Substitutions in a minibinder against ribosomal silencing factor RsfS

The target is bacterial ribosomal silencing factor RsfS: MDTLEKLKIALKAALDKKAENPVIIDLKDLTTLADYFLIITVNSDVHGRTIADEIRKKLKEEGIVPLNIEGYDAANWILIDYGDLIVHIFKDEFRELYNLESLWMDAPRVEIADLLPEETGV

The starting binder is: MSDPRAFLIRMLKEEIEIAKKKLKEDKGKATIGALYRAIKAREIVIELADEDEELKEIRDSEEVKELMKKAKEVLEKKLQ

Computed backbone of the complex, before any changes:
């Protein structure tokens, strides 16, 4: 499956469960760690685990399972590694602390609206 | 390791190594981004080092300190 299709599925799953402030960073020309980061904010441990579970469920329906999942139990920062896509689920204070967005400030961002089938402006 | 801090450490080390390579081999415009990331990566290392011995080693490395000094000098010249 194409990486952008994985992104679309993961993003929709997260937003369906009320993920906040999604950012997608295009890393293809900058590092070999992944092609994209999907970074989202959650308001609690339970919220973070719920979003992680929904992302995994929806991608598993397409035959895609993660290579690794880290931080699920503590849920301050949950990392889901799909190889070419890495999903980062942060409680707000930990998103600020690790500041991955500042680290990759020069990387292109993928527009969230371009990945959603929904009408905008509602 | 089941802790995402291990991923962060690997990422920070890689960005520092990329900057070292770019300063040594390539003086082009792509170097600006790599140097900026290495400086930012070290700022994160400093913030987190009190809790992790591997990060303390990176923070305290004289090679890394010299790398950052050189990176800042190159960036200052390019931003004049």
């Amino acid at each position: 499956m194409d990486t952008l299709e994985k992104l679309k599925i993961a993003l929709k799953a997260a937003l369906d469960k009320k993920a906040e402030n999604p950012v997608i960073i295009d890393l293809k020309d900058l590092t070999t760690l992944a092609d994209y980061f999907l970074i989202i904010t959650v308001n609690s441990d339970v919220h973070g685990r719920t979003i992680a579970d929904e992302i995994r469920k929806k991608l598993k329906e397409e035959g895609i399972v993660p290579l690794n999942i880290e931080g699920y139990d503590a849920a301050n920062w949950i990392l889901i590694d799909y190889g070419d896509l890495i999903v980062h689920i942060f409680k707000d204070e930990f998103r600020e602390l690790y500041n991955l967005e500042s680290l990759w400030m020069d990387a292109p961002r993928v527009e969230i609206a371009d990945l959603l089938p929904e009408e905008t402006g509602v | 390791m089941s802790d995402p801090r291990a991923f962060l450490i690997r990422m920070l080390k890689e960005e520092i190594e990329i900057a070292k390579k770019k300063l040594k081999e390539d003086k082009g415009k792509a170097t600006i981004g790599a140097l900026y990331r290495a400086i930012k990566a070290r700022e994160i290392v400093i913030e987190l080092a009190d809790e992790d011995e591997e990060l303390k080693e990176i923070r305290d490395s004289e090679e890394v300190k010299e790398l950052m000094k050189k990176a800042k000098e190159v960036l200052e010249k390019k931003l004049q």

All structures and outcomes here are computed predictions, not laboratory measurements.

Q: The starting binder is the first reference. What does Glu15→Gln, in its first helix, do?

A: It brings a large predicted gain, and this mutant becomes the reference. Both side chains rest against target Trp104, but glutamine adds a hydrogen bond to the backbone of target Leu30, plausibly because its amide can donate one where a carboxylate cannot. Neighbouring binder Glu14 also gains hydrogen bonds to target Thr31 and the Thr32 backbone.

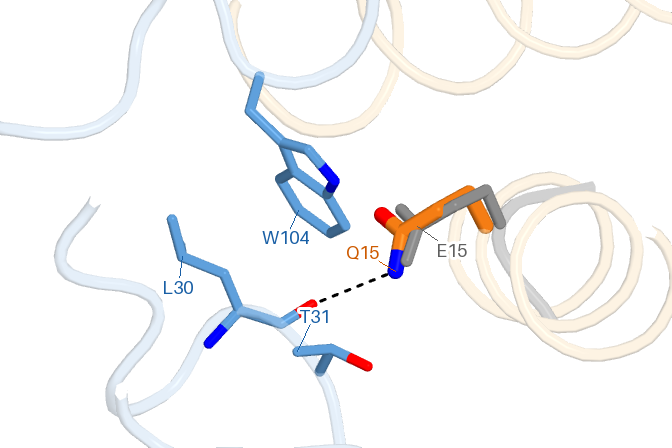
Glu15→Gln, with the old side chain in gray, the new one in orange, and target Leu30, Thr31 and Trp104 in blue. Here and below, any dashes link polar atoms that lie close in one sampled model; a bond that most other predictions lack is treated as absent in the text.

Q: With Gln15 in place, how does Glu14→Ser fare next door?

A: The modelled interaction gets much weaker. Glu14 hydrogen-bonds to Thr31 and Thr32 in a target loop, whereas serine, probably too short to reach, makes no lasting contact. Binder Gln15 also loses its bond to target Leu30.

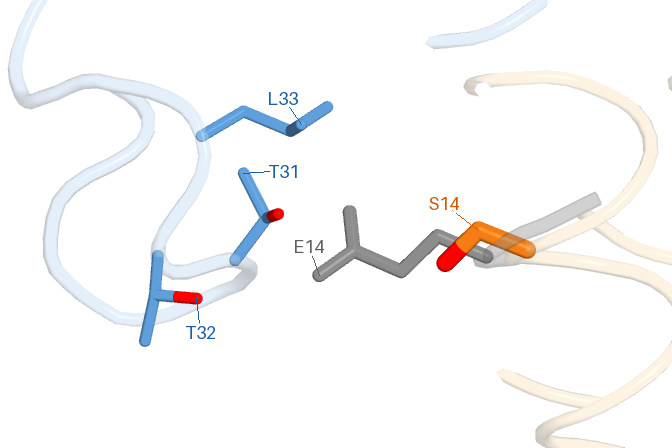
Glu14→Ser beside target Thr31, Thr32 and Leu33.

Q: What follows from Leu8→Met together with Gln15→Ala, both in the first helix?

A: The result is a predicted loss. Methionine keeps leucine's contacts with target Trp77 and Tyr98, but alanine gives up target Leu30 and Trp104, and binder Glu14 loses its bonds to target Thr32. That points to position 15, although the two substitutions are not tested separately.

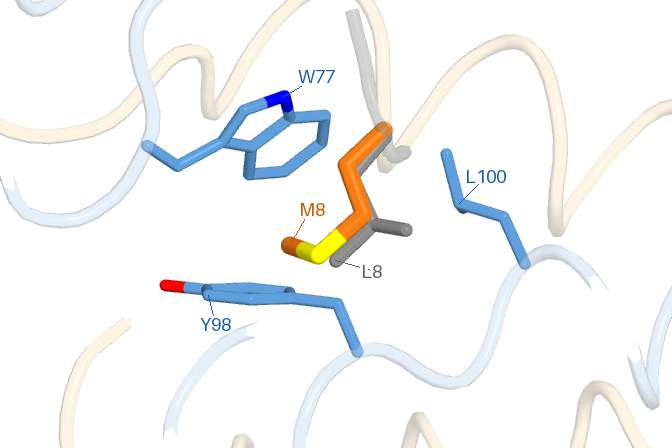
Leu8→Met with target Trp77, Tyr98 and Leu100.

Q: How does a first-helix mutant carrying Arg5→Trp and Phe7→Trp compare with the reference?

A: It shows a large predicted loss. Position 5 only grazes target Tyr98 with either residue. Trp7 keeps the target partners of Phe7 (Leu33, Phe37, Leu79, Ile86 and His88) and adds Trp77, while binder Met11 loses target Phe37. The bigger ring may crowd this mostly hydrophobic patch, but neither substitution can be blamed alone.

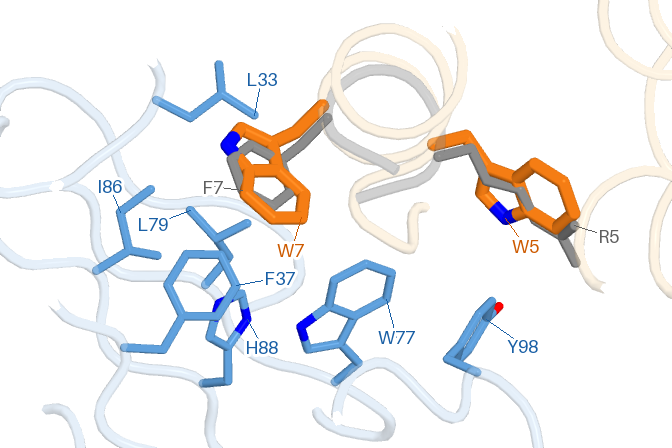
Arg5→Trp and Phe7→Trp with target Leu33, Phe37, Trp77, Leu79, Ile86, His88 and Tyr98.

Q: In the binder's second helix, what is the effect of Arg37→Phe?

A: The modelled interaction becomes far weaker. Arginine lies against target Leu103 and Trp104 and forms a salt bridge with Asp106. The uncharged ring retains only Leu103, which suggests that this site needs charge as well as packing.

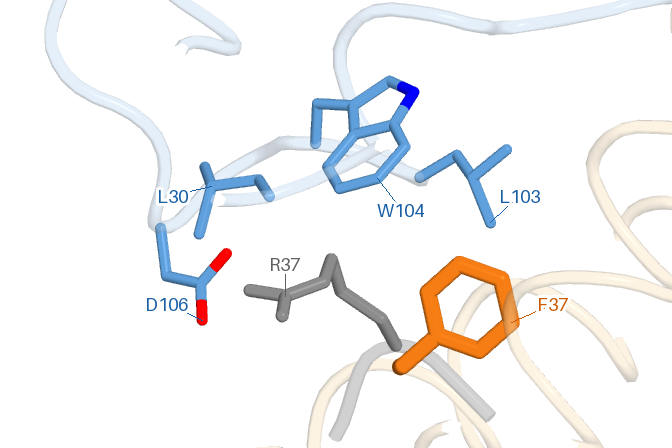
Arg37→Phe near target Leu30, Leu103, Trp104 and Asp106.

Q: Back in the first helix, what happens with Phe7→Arg?

A: A large loss is predicted. Arginine forms salt bridges with target Glu70 and Asp81 and still touches Leu79, but leaves Leu33, Phe37, Ile86 and His88. Binder Glu14 also loses its bonds to target Thr32. The new charge pairs apparently cannot replace a ring seated on the target's strands.

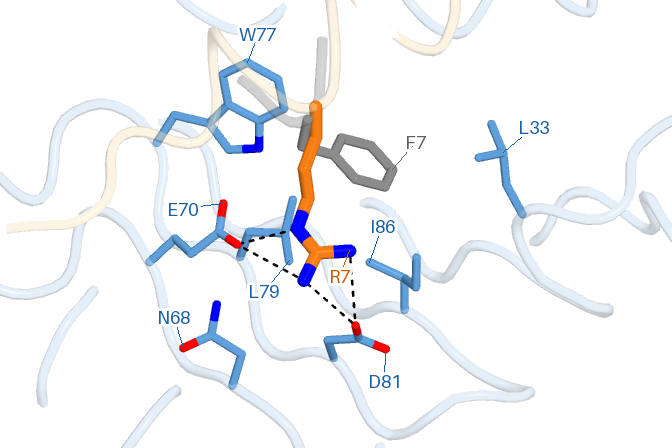
Phe7→Arg among target Leu33, Asn68, Glu70, Trp77, Leu79, Asp81 and Ile86.

Q: What comes of pairing Leu8→Phe with Glu14→Asn?

A: This mutant is much weaker in the model. Phe8 adds target Leu100 to the existing contacts with Trp77 and Tyr98. Asn14, shorter than glutamate and neutral, merely brushes target Thr31, and binder Gln15 loses its bond to target Leu30. The missing hydrogen bonds are a likely cause, though the effect of Phe8 alone is unknown.

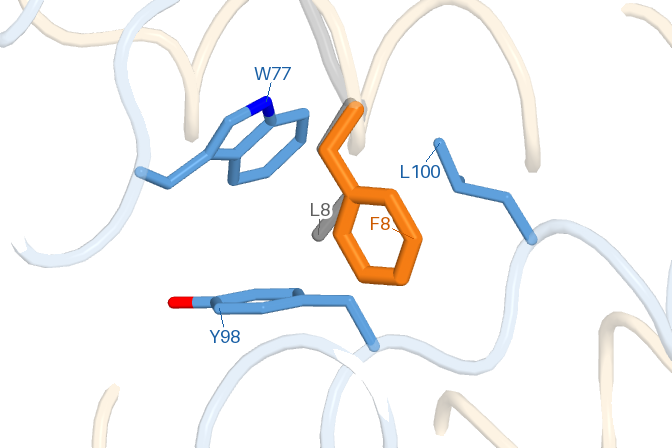
Leu8→Phe with target Trp77, Tyr98 and Leu100.

Q: How does Glu14→Met perform by itself?

A: It gives a predicted loss, though a smaller one than serine. Methionine cannot reproduce the hydrogen bonds to target Thr31 and Thr32, and the bond from binder Gln15 to target Leu30 goes too. It settles against target Leu33 instead, which may partly compensate.

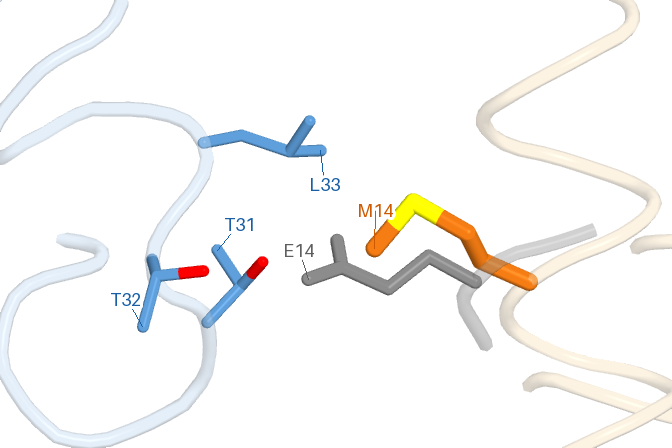
Glu14→Met beside target Thr31, Thr32 and Leu33.

Q: What do Arg5→Ile in the first helix and Tyr36→Arg in the second do together?

A: The modelled interaction gets stronger, and this mutant, which retains Gln15, becomes the reference. Ile5 packs against target Tyr98, which arginine hardly reaches, while Arg36 gives up tyrosine's contact with target Met105 and finds no stable partner. Binder Met11 and Leu12 gain target Leu100 and Leu103, respectively. Better hydrophobic packing may explain the gain, but the credit belongs to the pair.

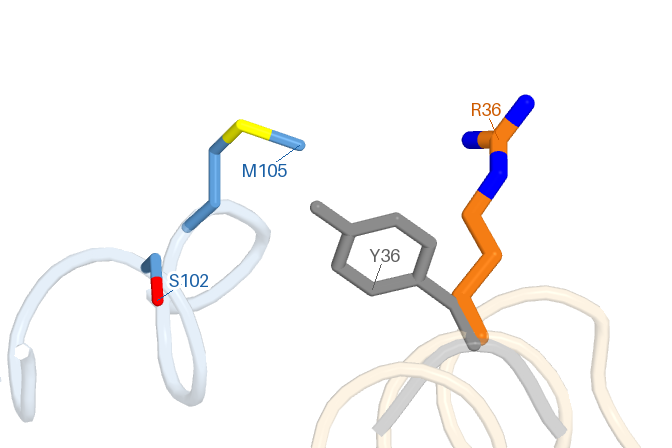
Tyr36→Arg near target Ser102 and Met105.

Q: Against this new reference, how does Gln15→Trp fare?

A: The predicted loss is large. Tryptophan touches target Leu103 and Trp104, as glutamine now does, but lacks the bond to the Leu30 backbone. Binder Ile5 and Leu8 also lose target Tyr98, and binder Met11 loses target Phe37, so the bulky ring may shift the helix.

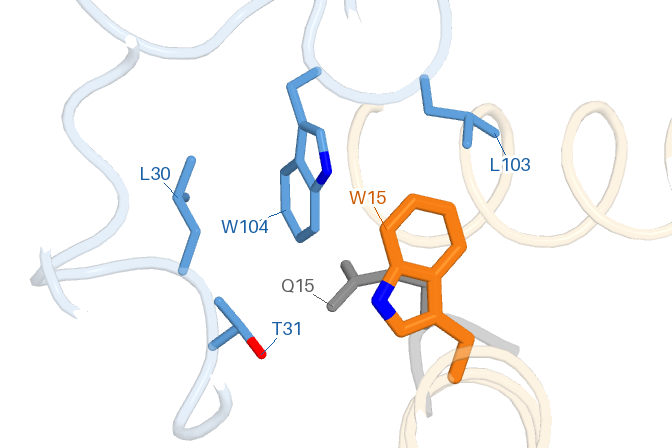
Gln15→Trp with target Leu30, Thr31, Leu103 and Trp104.

Q: What does Glu14→His do to the interaction?

A: It weakens it greatly in the model. Although histidine can form hydrogen bonds, it holds neither target Thr31 nor Thr32, and binder Phe7 loses target Leu33. Polarity alone seems insufficient without glutamate's reach and charge.

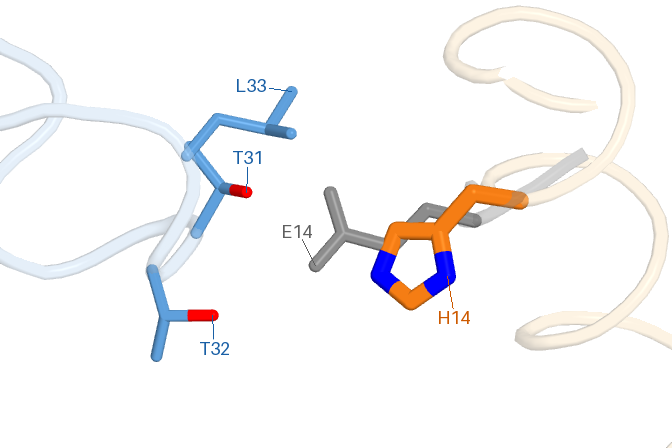
Glu14→His beside target Thr31, Thr32 and Leu33.

Q: What is the outcome of Glu14→Thr combined with Arg37→Val?

A: The pair produces a large predicted loss. Thr14 touches target Leu33 in place of Thr31 and Thr32, while Val37 stays against target Leu103 and Trp104 but cannot form the salt bridge with Asp106. A new hydrogen bond from binder Gln15 to target Thr31 apparently does not make up for these changes.

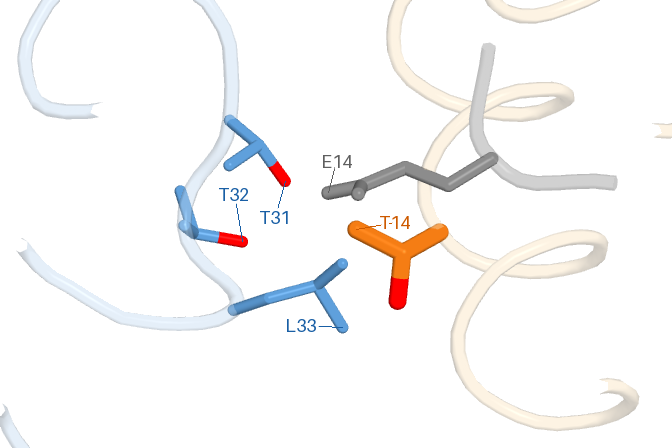
Glu14→Thr beside target Thr31, Thr32 and Leu33.

Q: How does the single substitution Arg37→Tyr compare with the reference?

A: Its modelled interaction is far weaker. Tyrosine contacts target Leu30, Trp104 and Asp106 and hydrogen-bonds to the Ala107 backbone, but loses Leu103 and the salt bridge. Binder Asp3 also lets go of target Tyr98. As with phenylalanine and valine here, the missing positive charge is a plausible cause.

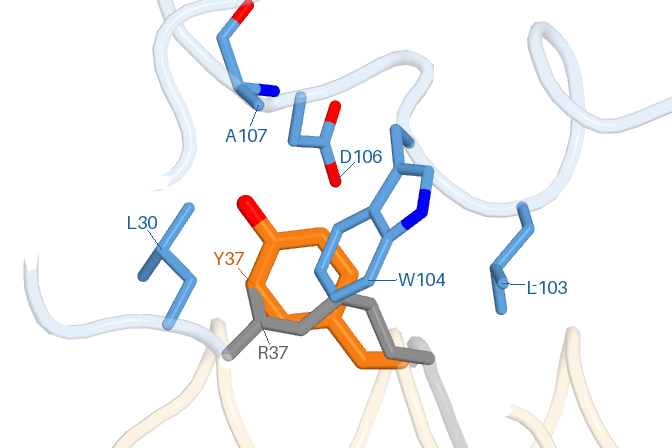
Arg37→Tyr with target Leu30, Leu103, Trp104, Asp106 and Ala107.

Q: What happens when Phe7→Trp is joined by Ile44→Arg in the second helix?

A: A large predicted loss follows. Ile44 only skims the target, whereas Arg44 hydrogen-bonds to the backbone of target Leu97 and Tyr98. However, Trp7 loses target Leu33 and Trp77, and binder Asp3 and Ile5 lose target Tyr98. Both mutants containing Trp7 fare badly, which casts suspicion on it, though neither isolates it.

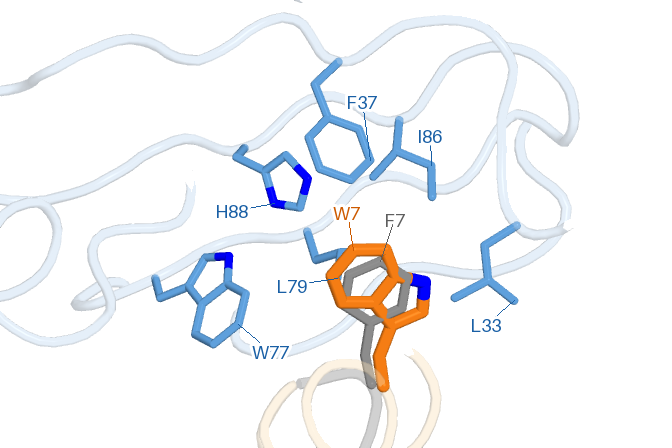
Phe7→Trp among target Leu33, Phe37, Trp77, Leu79, Ile86 and His88.

Q: What is the effect of Met11→Tyr with Gln15→Phe, one helical turn apart?

A: Together they make the modelled interaction much weaker. Met11 spans target Leu33, Phe37, Leu100, Leu103 and Trp104, of which tyrosine keeps only Leu33 and Phe37. Phe15 still meets target Leu103 and Trp104, but its ring cannot hydrogen-bond to Leu30. Either the reduced packing or the missing bond could be responsible.

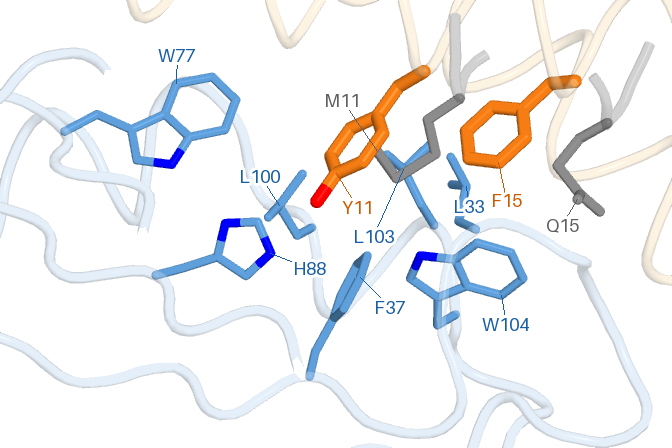
Met11→Tyr and Gln15→Phe with target Leu33, Phe37, Trp77, His88, Leu100, Leu103 and Trp104.

Q: How does Asp3→Val, in the loop before the first helix, fare alongside Glu14→Thr?

A: The prediction is a loss. Valine still touches target Tyr98 but lacks aspartate's hydrogen bonds to it and to Asn76, and Thr14 again trades the target threonines for Leu33. The backbone of binder residues 5 to 7 gains hydrogen bonds to target Glu70, while Ile5 and Leu8 leave target Tyr98, suggesting that this end of the helix repositions. The contacts do not reveal each substitution's share.

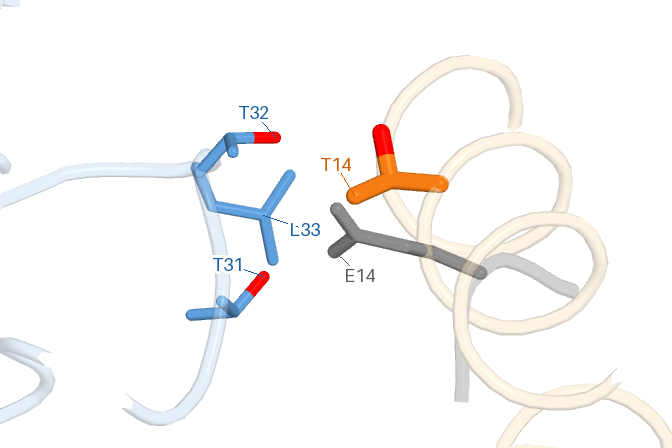
Glu14→Thr with target Thr31, Thr32 and Leu33.

The best design overall carries Glu15→Gln, Arg5→Ile and Tyr36→Arg, with a large predicted gain over the start and a confidently modelled interface. Its sequence is: MSDPIAFLIRMLKEQIEIAKKKLKEDKGKATIGALRRAIKAREIVIELADEDEELKEIRDSEEVKELMKKAKEVLEKKLQ

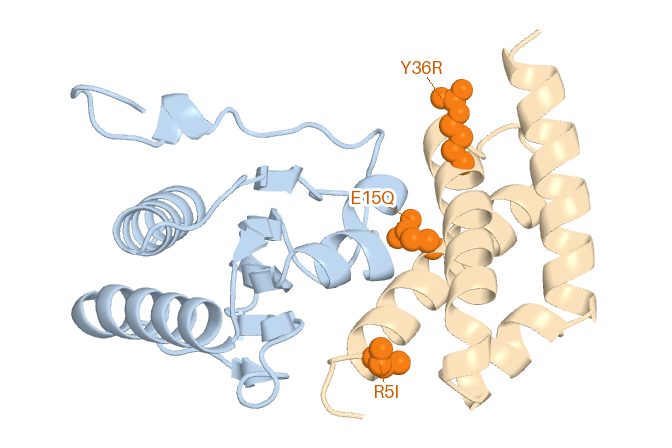
The whole final complex, with the target in pale blue, the binder in pale orange and the side chains that differ from the start as orange spheres.

The predictions favor a hydrophobic face on the binder's first helix. Phe7 covers the target patch around Phe37, Trp77, Leu79 and Ile86, and flexible Met11 reaches from target Leu33 and Phe37 to Leu103 and Trp104. Binder Ile5 and Leu8 meet target Tyr98, as do Asp3 from the preceding loop and Leu48 from the second helix.

Around that face, they favor specific polar side chains: glutamate at binder position 14 for target Thr31 and Thr32, glutamine at 15 for the target Leu30 backbone, and arginine at 37 for target Asp106. They disfavor arginine at 7, serine, histidine or methionine at 14, glutamate or tryptophan at 15, and aromatic rings at 37. Tryptophan at 7 and tyrosine at 11 also look risky, though that evidence comes only from paired substitutions. In these models, new contacts do not repay the loss of the hydrophobic core or its polar anchors.